# Shaping a minibinder for a peptidylprolyl isomerase

The target is a mammalian peptidylprolyl isomerase. Its binding site combines aromatic and aliphatic side chains with polar groups on strands and loops.

Target sequence: MREGGVARPAATRTRLRRGGCTSGVDSGGAARRDMRLSWVLTVLSVCLSALATATGAEGKRKLQIGVKKRVDHCPIKSRKGDVLHMHYTGKLEDGTEFDSSLPQNQPFVFSLGTGQVIKGWDQGLLGMCEGEKRKLVIPSELGYGERGAPPKIPGGATLVFEVELLKIERRSEL

Starting binder, 68 residues in two helices: NEEIRLLRENIRELREDIEEWRNVRRRAERSGSVLVQYHARMMRRDILEDMAEIREDMIEIIEELLAQ

Computed backbone of the complex, before any changes:
Amino acid sequence: MREGGVARPAATRTRLRRGGCTSGVDSGGAARRDMRLSWVLTVLSVCLSALATATGAEGKRKLQIGVKKRVDHCPIKSRKGDVLHMHYTGKLEDGTEFDSSLPQNQPFVFSLGTGQVIKGWDQGLLGMCEGEKRKLVIPSELGYGERGAPPKIPGGATLVFEVELLKIERRSEL
Amino acid sequence: NEEIRLLRENIRELREDIEEWRNVRRRAERSGSVLVQYHARMMRRDILEDMAEIREDMIEIIEELLAQ
Repeated sequence: MREGGVARPAATRTRLRRGGCTSGVDSGGAARRDMRLSWVLTVLSVCLSALATATGAEGKRKLQIGVKKRVDHCPIKSRKGDVLHMHYTGKLEDGTEFDSSLPQNQPFVFSLGTGQVIKGWDQGLLGMCEGEKRKLVIPSELGYGERGAPPKIPGGATLVFEVELLKIERRSEL
Repeated sequence: NEEIRLLRENIRELREDIEEWRNVRRRAERSGSVLVQYHARMMRRDILEDMAEIREDMIEIIEELLAQ
């Protein structure tokens, strides 16, 4: 049984699928005044509204970045290519912790912006100062996707990370 | 010559990257960390791409030498 979560009657897929309206407005329609023009406009409006709703249903969620601890003296900020030393704790939306660097007191070290970590990290850790703490809310599209990372991370999961930047290593140009 | 010197440098860097990848993989296995496991997979992917590029560069140099 599916309650009224939005959109759903999708159960029979159905059926639906074509049910509401067709987008086949024939070209002759605009020139035809013999049909009640207001009726046509009403049908068109309902069809356009349904179409807009359908296209909006797949909205892309965005990375959310919150600063938990600011740093007053920030001579350098992280940028693409930097090697970052981080402590982190990762949780699912329900608060279940799936990963942390803290128990072993072992920083995670990686190259920023080079695809070495999930996209939410590559995007959410830019412009970060040494000593700064951030909270990242990472939608699955920027995390582990629909596959997840079983067994700890189910498919489609939104991830919540608290991170602390310990050190930026930046190579001088060659 | 400069092409061979650069190729040799790239091979040295690749070997260092492989060593680092092995360390990261070992940490991932020991800790069970999802993030470290992902990192190790991405490092391996990049290493394989770099190996393919080095292989192509070596072939290209050999062909140039044989074509003189």

On the binder's second helix, Val34 rests against target Phe98, Tyr144, Lys152 and Ile153, and Leu35 against target Tyr88, Phe108 and Trp121. Binder Arg27, on the first helix, hydrogen-bonds to the backbone of target Gln106 and Pro107.

All structures and outcomes here come from computation, not measurement. Each candidate makes replacements in the template, the best binder so far.

## 1. Positions 35 and 46

Problem: Do leucine 35 to tyrosine and aspartate 46 to asparagine push predicted affinity up or down?

Solution: Far down, so the template stays. No reliable complex emerges. Tyrosine may be too bulky for leucine's aromatic pocket, though the binder also gives up Asp46, which hydrogen-bonds to target Gln116.

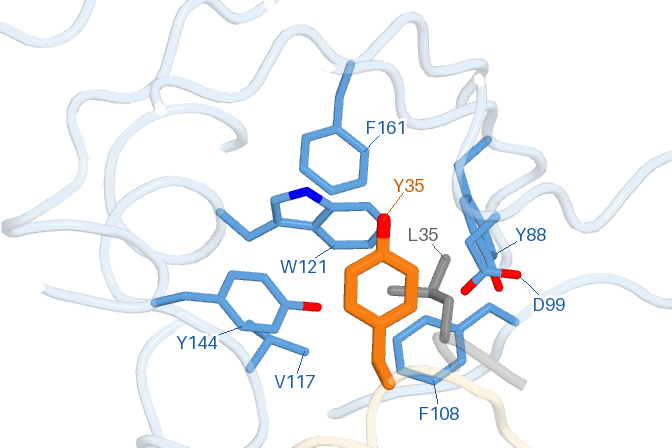
Leucine 35 to tyrosine, with the old side chain gray, the new one orange, and target residues including Tyr88, Phe108 and Trp121 blue. Dashes in these pictures mark polar contacts in a single prediction; a bond that most other predictions lack is treated as absent in the text.

## 2. Positions 31 and 33

Problem: After serine 31 to glutamate and serine 33 to threonine, is the binder predicted to attach better?

Solution: No, less well, and the template stays. In the binder's loop, Ser33 hydrogen-bonds to target Tyr88 and Asp99, whereas threonine only rests against Asp99. Its extra methyl may misalign the hydroxyl. Position 31 remains peripheral.

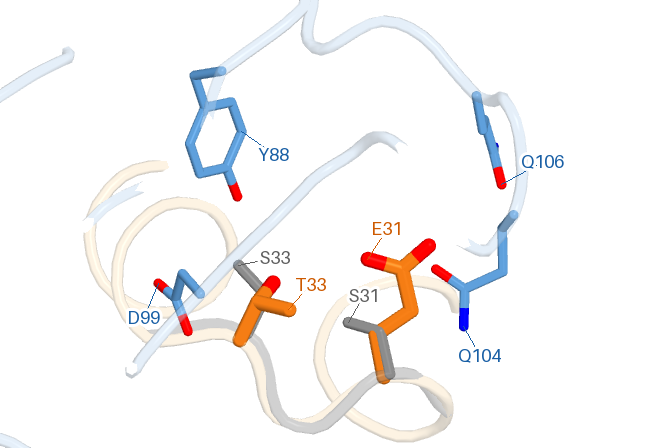
Serine 31 to glutamate and serine 33 to threonine, near target Tyr88, Asp99 and Gln104.

## 3. Positions 32 and 34

Problem: Are glycine 32 to arginine and valine 34 to leucine neutral for predicted binding?

Solution: No, the pair is very detrimental and is dropped. The candidate cannot be placed with confidence. Binder Gly32, whose backbone bonds to target Lys152, may allow a turn that arginine resists, or leucine may crowd valine's niche.

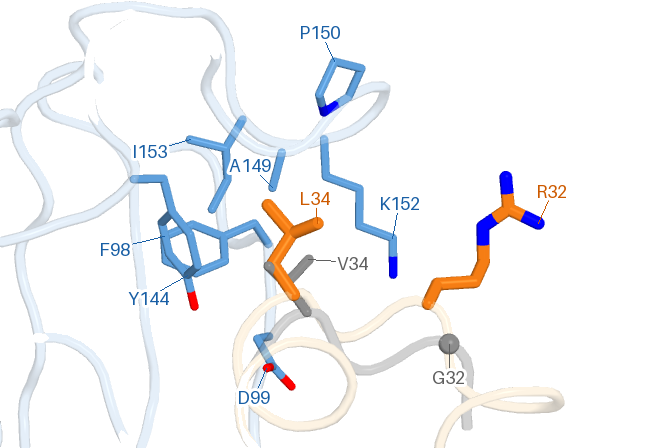
Glycine 32 to arginine and valine 34 to leucine, near target Phe98, Tyr144 and Lys152.

## 4. Positions 36 and 39

Problem: Do valine 36 to alanine and histidine 39 to threonine tighten or loosen the modelled complex?

Solution: They tighten it, and both enter the template. Binder Thr39 keeps histidine's contacts with target Phe108 and Gln116, loses Phe110, and adds a hydrogen bond to the Gln116 backbone. Binder Ala36 largely releases target Phe108, which binder Arg27 now reaches. Smaller side chains may let the helices settle closer.

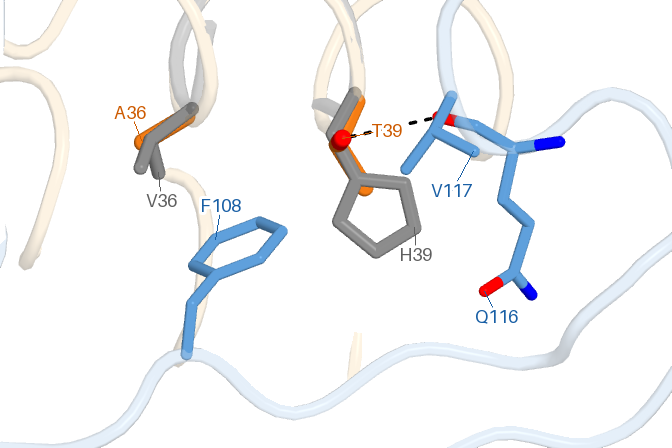
Valine 36 to alanine and histidine 39 to threonine, near target Phe108 and Gln116.

## 5. Positions 34 and 56

Problem: True or false: valine 34 to proline with glutamate 56 to aspartate strengthens predicted binding.

Solution: False; it is essentially unchanged, and the template stays. Proline keeps valine's neighbours, and the shifted binder gains backbone hydrogen bonds to target Tyr144 and Lys152. Lacking an amide hydrogen, however, proline loses the bond to target Asp99, perhaps offsetting the gains. Position 56 makes no lasting contact.

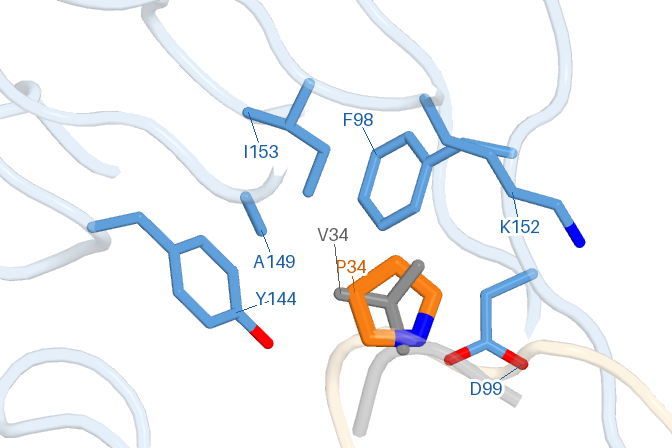
Valine 34 to proline, near target Asp99, Tyr144 and Lys152.

## 6. Positions 35 and 39

Problem: Which way do leucine 35 to lysine and threonine 39 to phenylalanine push expected affinity?

Solution: Sharply down, so neither is kept. No dependable pose is found. Lysine would probably bury a charge among aromatic rings, while phenylalanine adds bulk and lacks threonine's hydroxyl.

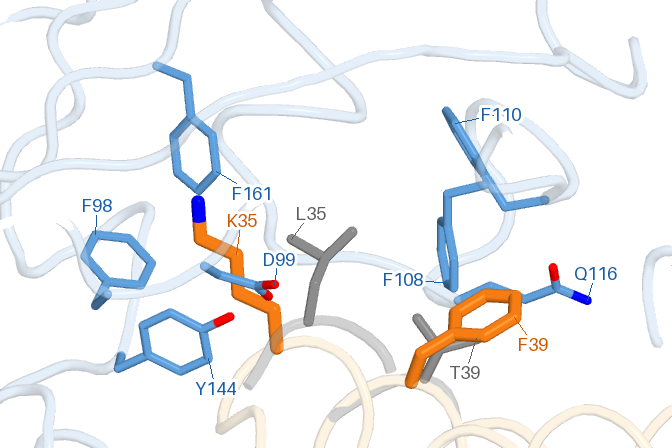
Leucine 35 to lysine and threonine 39 to phenylalanine, near target Phe108, Phe110 and Gln116.

## 7. Positions 34 and 42

Problem: With valine 34 to methionine and methionine 42 to serine, does the modelled binder attach better?

Solution: No, far less well, and the template stands. The candidate's placement is uncertain. Methionine may overfill valine's niche, and serine may be too short to preserve binder Met42's contact with target Gln116.

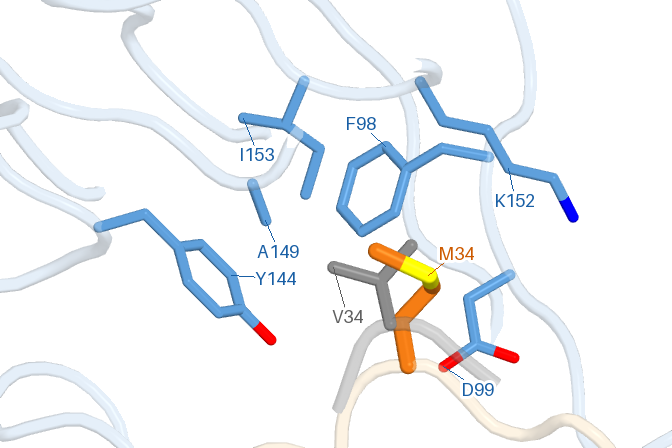
Valine 34 to methionine, near target Phe98, Tyr144 and Ile153.

## 8. Positions 42 and 53

Problem: Is methionine 42 to leucine with glutamate 53 to aspartate neutral for computed binding?

Solution: No, it is strongly detrimental and is discarded. Binder Leu42 adds contact with target Val117, and binder Asp53 forms a salt bridge with target Arg15. But the binder shifts, and its Arg27 loses its hold on target Gln106, Pro107 and Phe108. That distant loss plausibly outweighs the local gains.

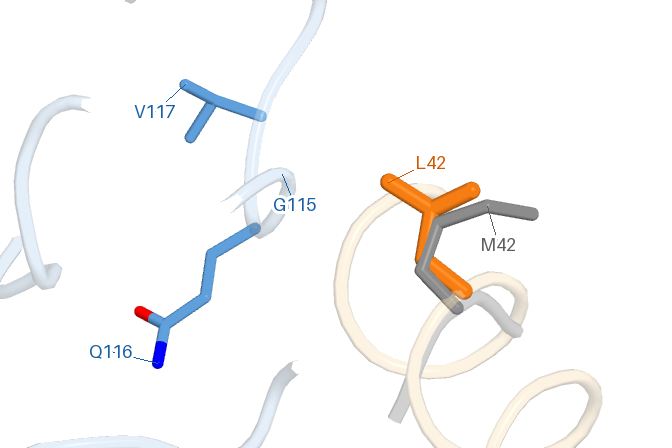
Methionine 42 to leucine, near target Gly115, Gln116 and Val117.

## 9. Positions 13 and 14

Problem: In the model, do glutamate 13 to arginine and leucine 14 to valine tighten or loosen the complex?

Solution: Neither, so the template stays. Both first-helix positions lose touch with the target, including a salt bridge from binder Glu13 to target Arg13. These contacts apparently contribute little.

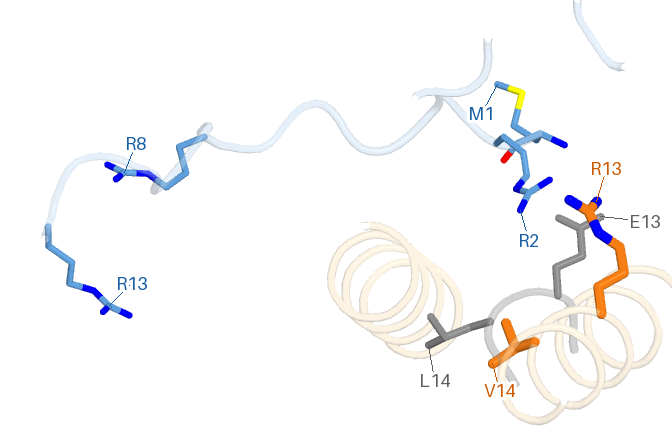
Glutamate 13 to arginine and leucine 14 to valine, near target Arg8 and Arg13.

## 10. Positions 34 and 46

Problem: True or false: valine 34 to proline with aspartate 46 to glutamine strengthens predicted binding.

Solution: True, and this becomes the template. The backbones of binder Pro34 and Leu35 gain hydrogen bonds to target Tyr144, while position 46 has no stable contact before or after. Candidate 5 gains those bonds without improving, so the contacts do not explain the difference.

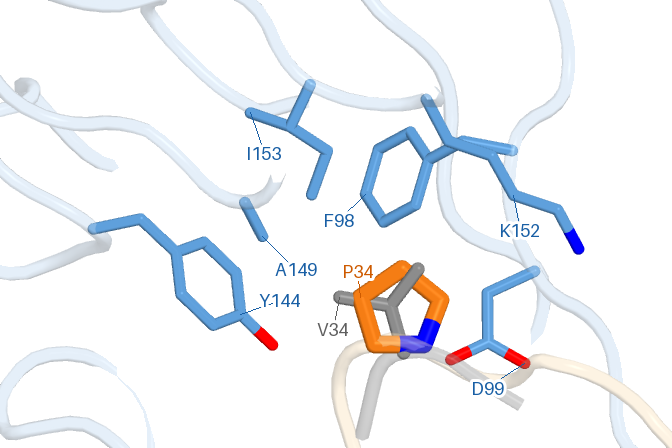
Valine 34 to proline, near target Asp99, Tyr144 and Ile153.

## 11. Positions 39 and 42

Problem: Do threonine 39 to asparagine and methionine 42 to glutamine move predicted affinity up or down?

Solution: Far down; neither is carried forward. Binder Asn39 still bonds to the backbone of target Gln116 but no longer nestles against that residue, while binder Gln42 adds contact with target Gly115. As in candidate 8, the binder shifts and its Arg27 loses its anchoring contacts, a likely cost.

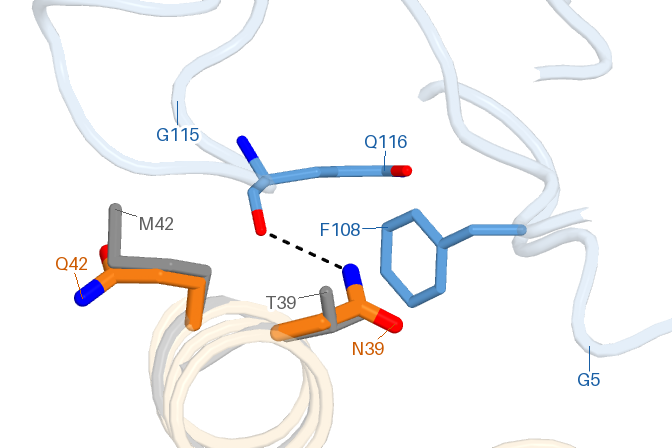
Threonine 39 to asparagine and methionine 42 to glutamine, near target Phe108, Gly115 and Gln116.

## 12. Positions 27 and 45

Problem: After arginine 27 to glutamine and arginine 45 to tryptophan, is the binder expected to attach better?

Solution: No, less well, so the template stays. Binder Gln27 touches target Gln106 but loses arginine's hydrogen bonds and its contact with target Phe108, probably for lack of reach. Position 45 engages the target in neither form.

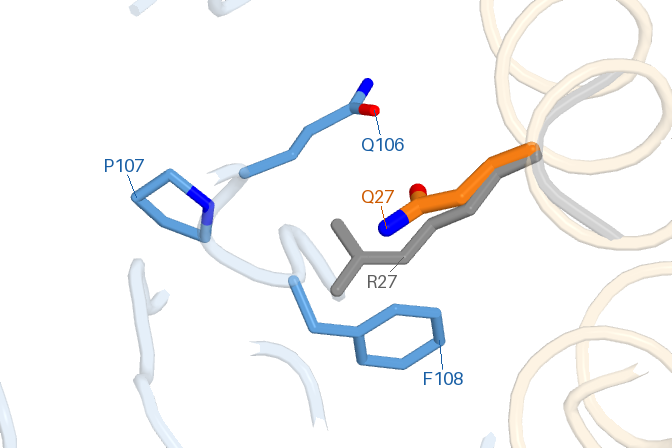
Arginine 27 to glutamine, near target Gln106, Pro107 and Phe108.

## 13. Positions 27 and 30

Problem: Are arginine 27 to asparagine and arginine 30 to histidine neutral for modelled binding?

Solution: No, the pair is detrimental and is dropped. Neither new residue holds onto the target. Since binder Arg30 only grazes target Gln106, losing binder Arg27 is the likelier cause.

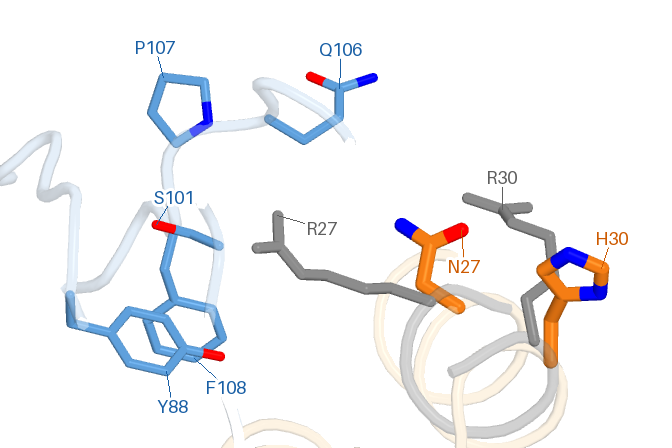
Arginine 27 to asparagine and arginine 30 to histidine, near target Gln106 and Pro107.

## 14. Positions 17 and 20

Problem: Do aspartate 17 to leucine and glutamate 20 to methionine tighten or loosen the computed complex?

Solution: They tighten it, and both join the template. Neither acidic residue makes steady contact, whereas binder Met20 lies against target Val109 and Phe110, and binder Leu17 brushes target Gln116. As the pose shifts, binder Glu16 pairs with target Arg171, binder Met43 meets target Phe110, and binder Gln46 bonds to target Gln116. Broader hydrophobic coverage probably helps, although binder Gly32 loses its bond to target Lys152.

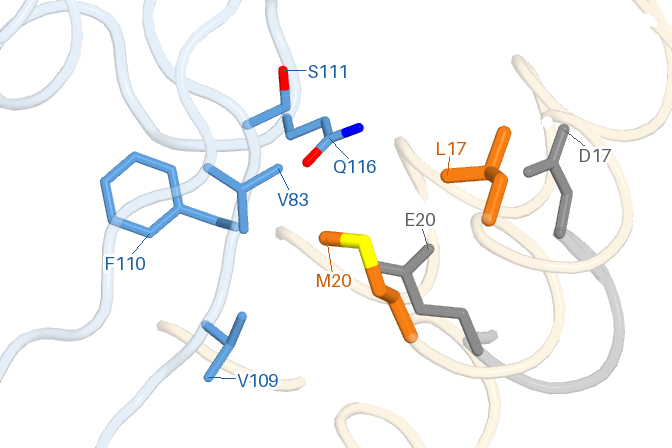
Aspartate 17 to leucine and glutamate 20 to methionine, near target Val109, Phe110 and Gln116.

## 15. Positions 19 and 35

Problem: True or false: glutamate 19 to arginine with leucine 35 to glutamate strengthens predicted binding.

Solution: False; it becomes much weaker, and the template stays. No convincing complex forms. Binder Glu19 has no regular target partner, so suspicion falls on placing a carboxylate in leucine's aromatic pocket.

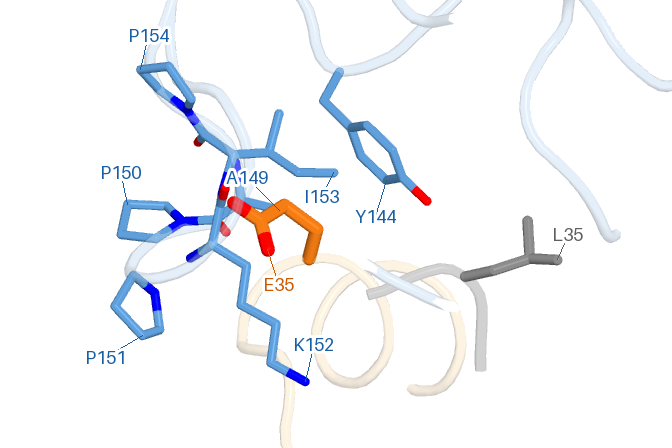
Leucine 35 to glutamate, shown with target Tyr144, Lys152 and Ile153.

## 16. Positions 31 and 46

Problem: Do serine 31 to threonine and glutamine 46 to methionine push computed affinity up or down?

Solution: Neither direction, it seems, so the template stays. Binder Thr31 loses serine's backbone bond to target Lys152, and binder Met46 trades a hydrogen bond with target Gln116 for packing. Neither bond appears essential.

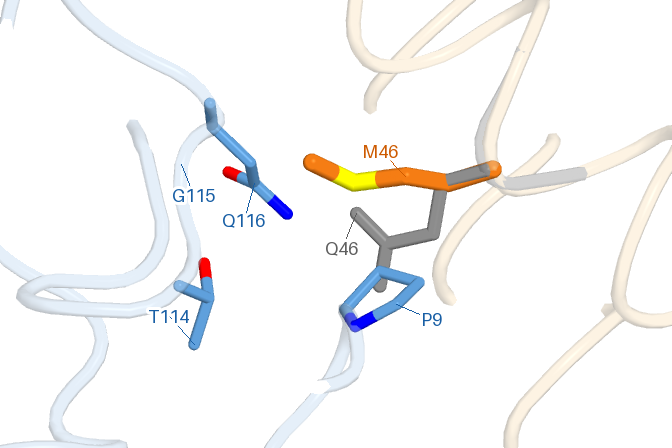
Glutamine 46 to methionine, near target Thr114, Gly115 and Gln116.

## 17. Positions 35 and 39

Problem: After leucine 35 to methionine and threonine 39 to asparagine, is the binder predicted to attach better?

Solution: No, far less well, and neither is kept. Binder Met35 reaches target Val117, Ile118 and Phe161 but leaves Tyr88, while binder Asn39 again loses packing against target Gln116. The shift also separates binder Glu16 from target Arg171 and binder Met20 from target Phe110. Either replacement could be responsible.

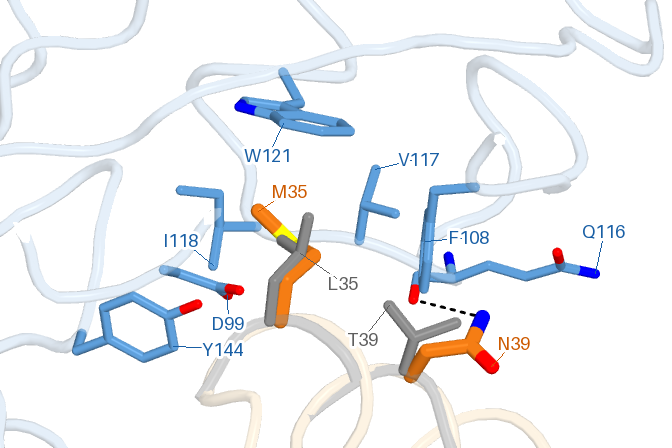
Leucine 35 to methionine and threonine 39 to asparagine, near target Phe108, Gln116 and Trp121.

## What this target wants

Candidate 14 is the best overall, with predicted binding far better than the start. It carries Leu17, Met20, Pro34, Ala36, Thr39 and Gln46.

Final sequence: NEEIRLLRENIRELRELIEMWRNVRRRAERSGSPLAQYTARMMRRQILEDMAEIREDMIEIIEELLAQ

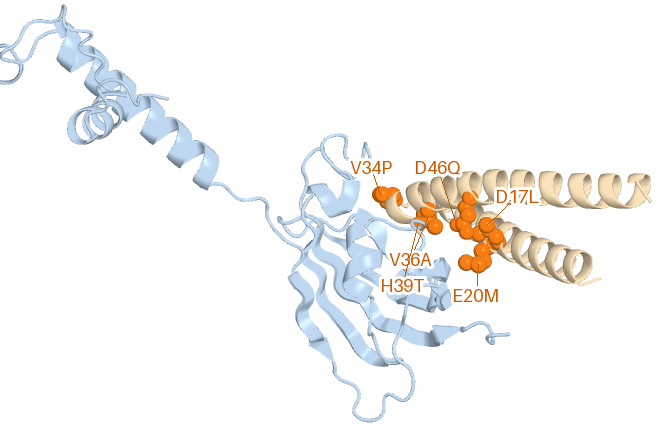
The final complex, with the target pale blue, the binder pale orange and side chains that differ from the start as orange spheres.

The predictions favor a closely fitted hydrophobic centre: binder Leu35 among target Tyr88, Phe108 and Trp121, with a compact proline or valine at position 34. Binder Tyr38, never varied, covers target Val117, Ile118 and Tyr144.

Around that centre they favor precise hydrogen bonds: a small serine at binder position 33 for target Tyr88 and Asp99, a long arginine at 27 for the backbone of target Gln106 and Pro107, and threonine at 39, alongside alanine at 36, for the backbone of target Gln116. They also favor methionine at binder position 42 and hydrophobic residues at 17 and 20, which extend the interface toward target Val109 and Phe110.

Because replacements come in pairs, individual effects remain inferences. Even so, the predictions argue against charge or extra bulk at binder position 35, longer side chains at 34, asparagine or phenylalanine at 39, and any replacement that shortens or dislodges binder Arg27.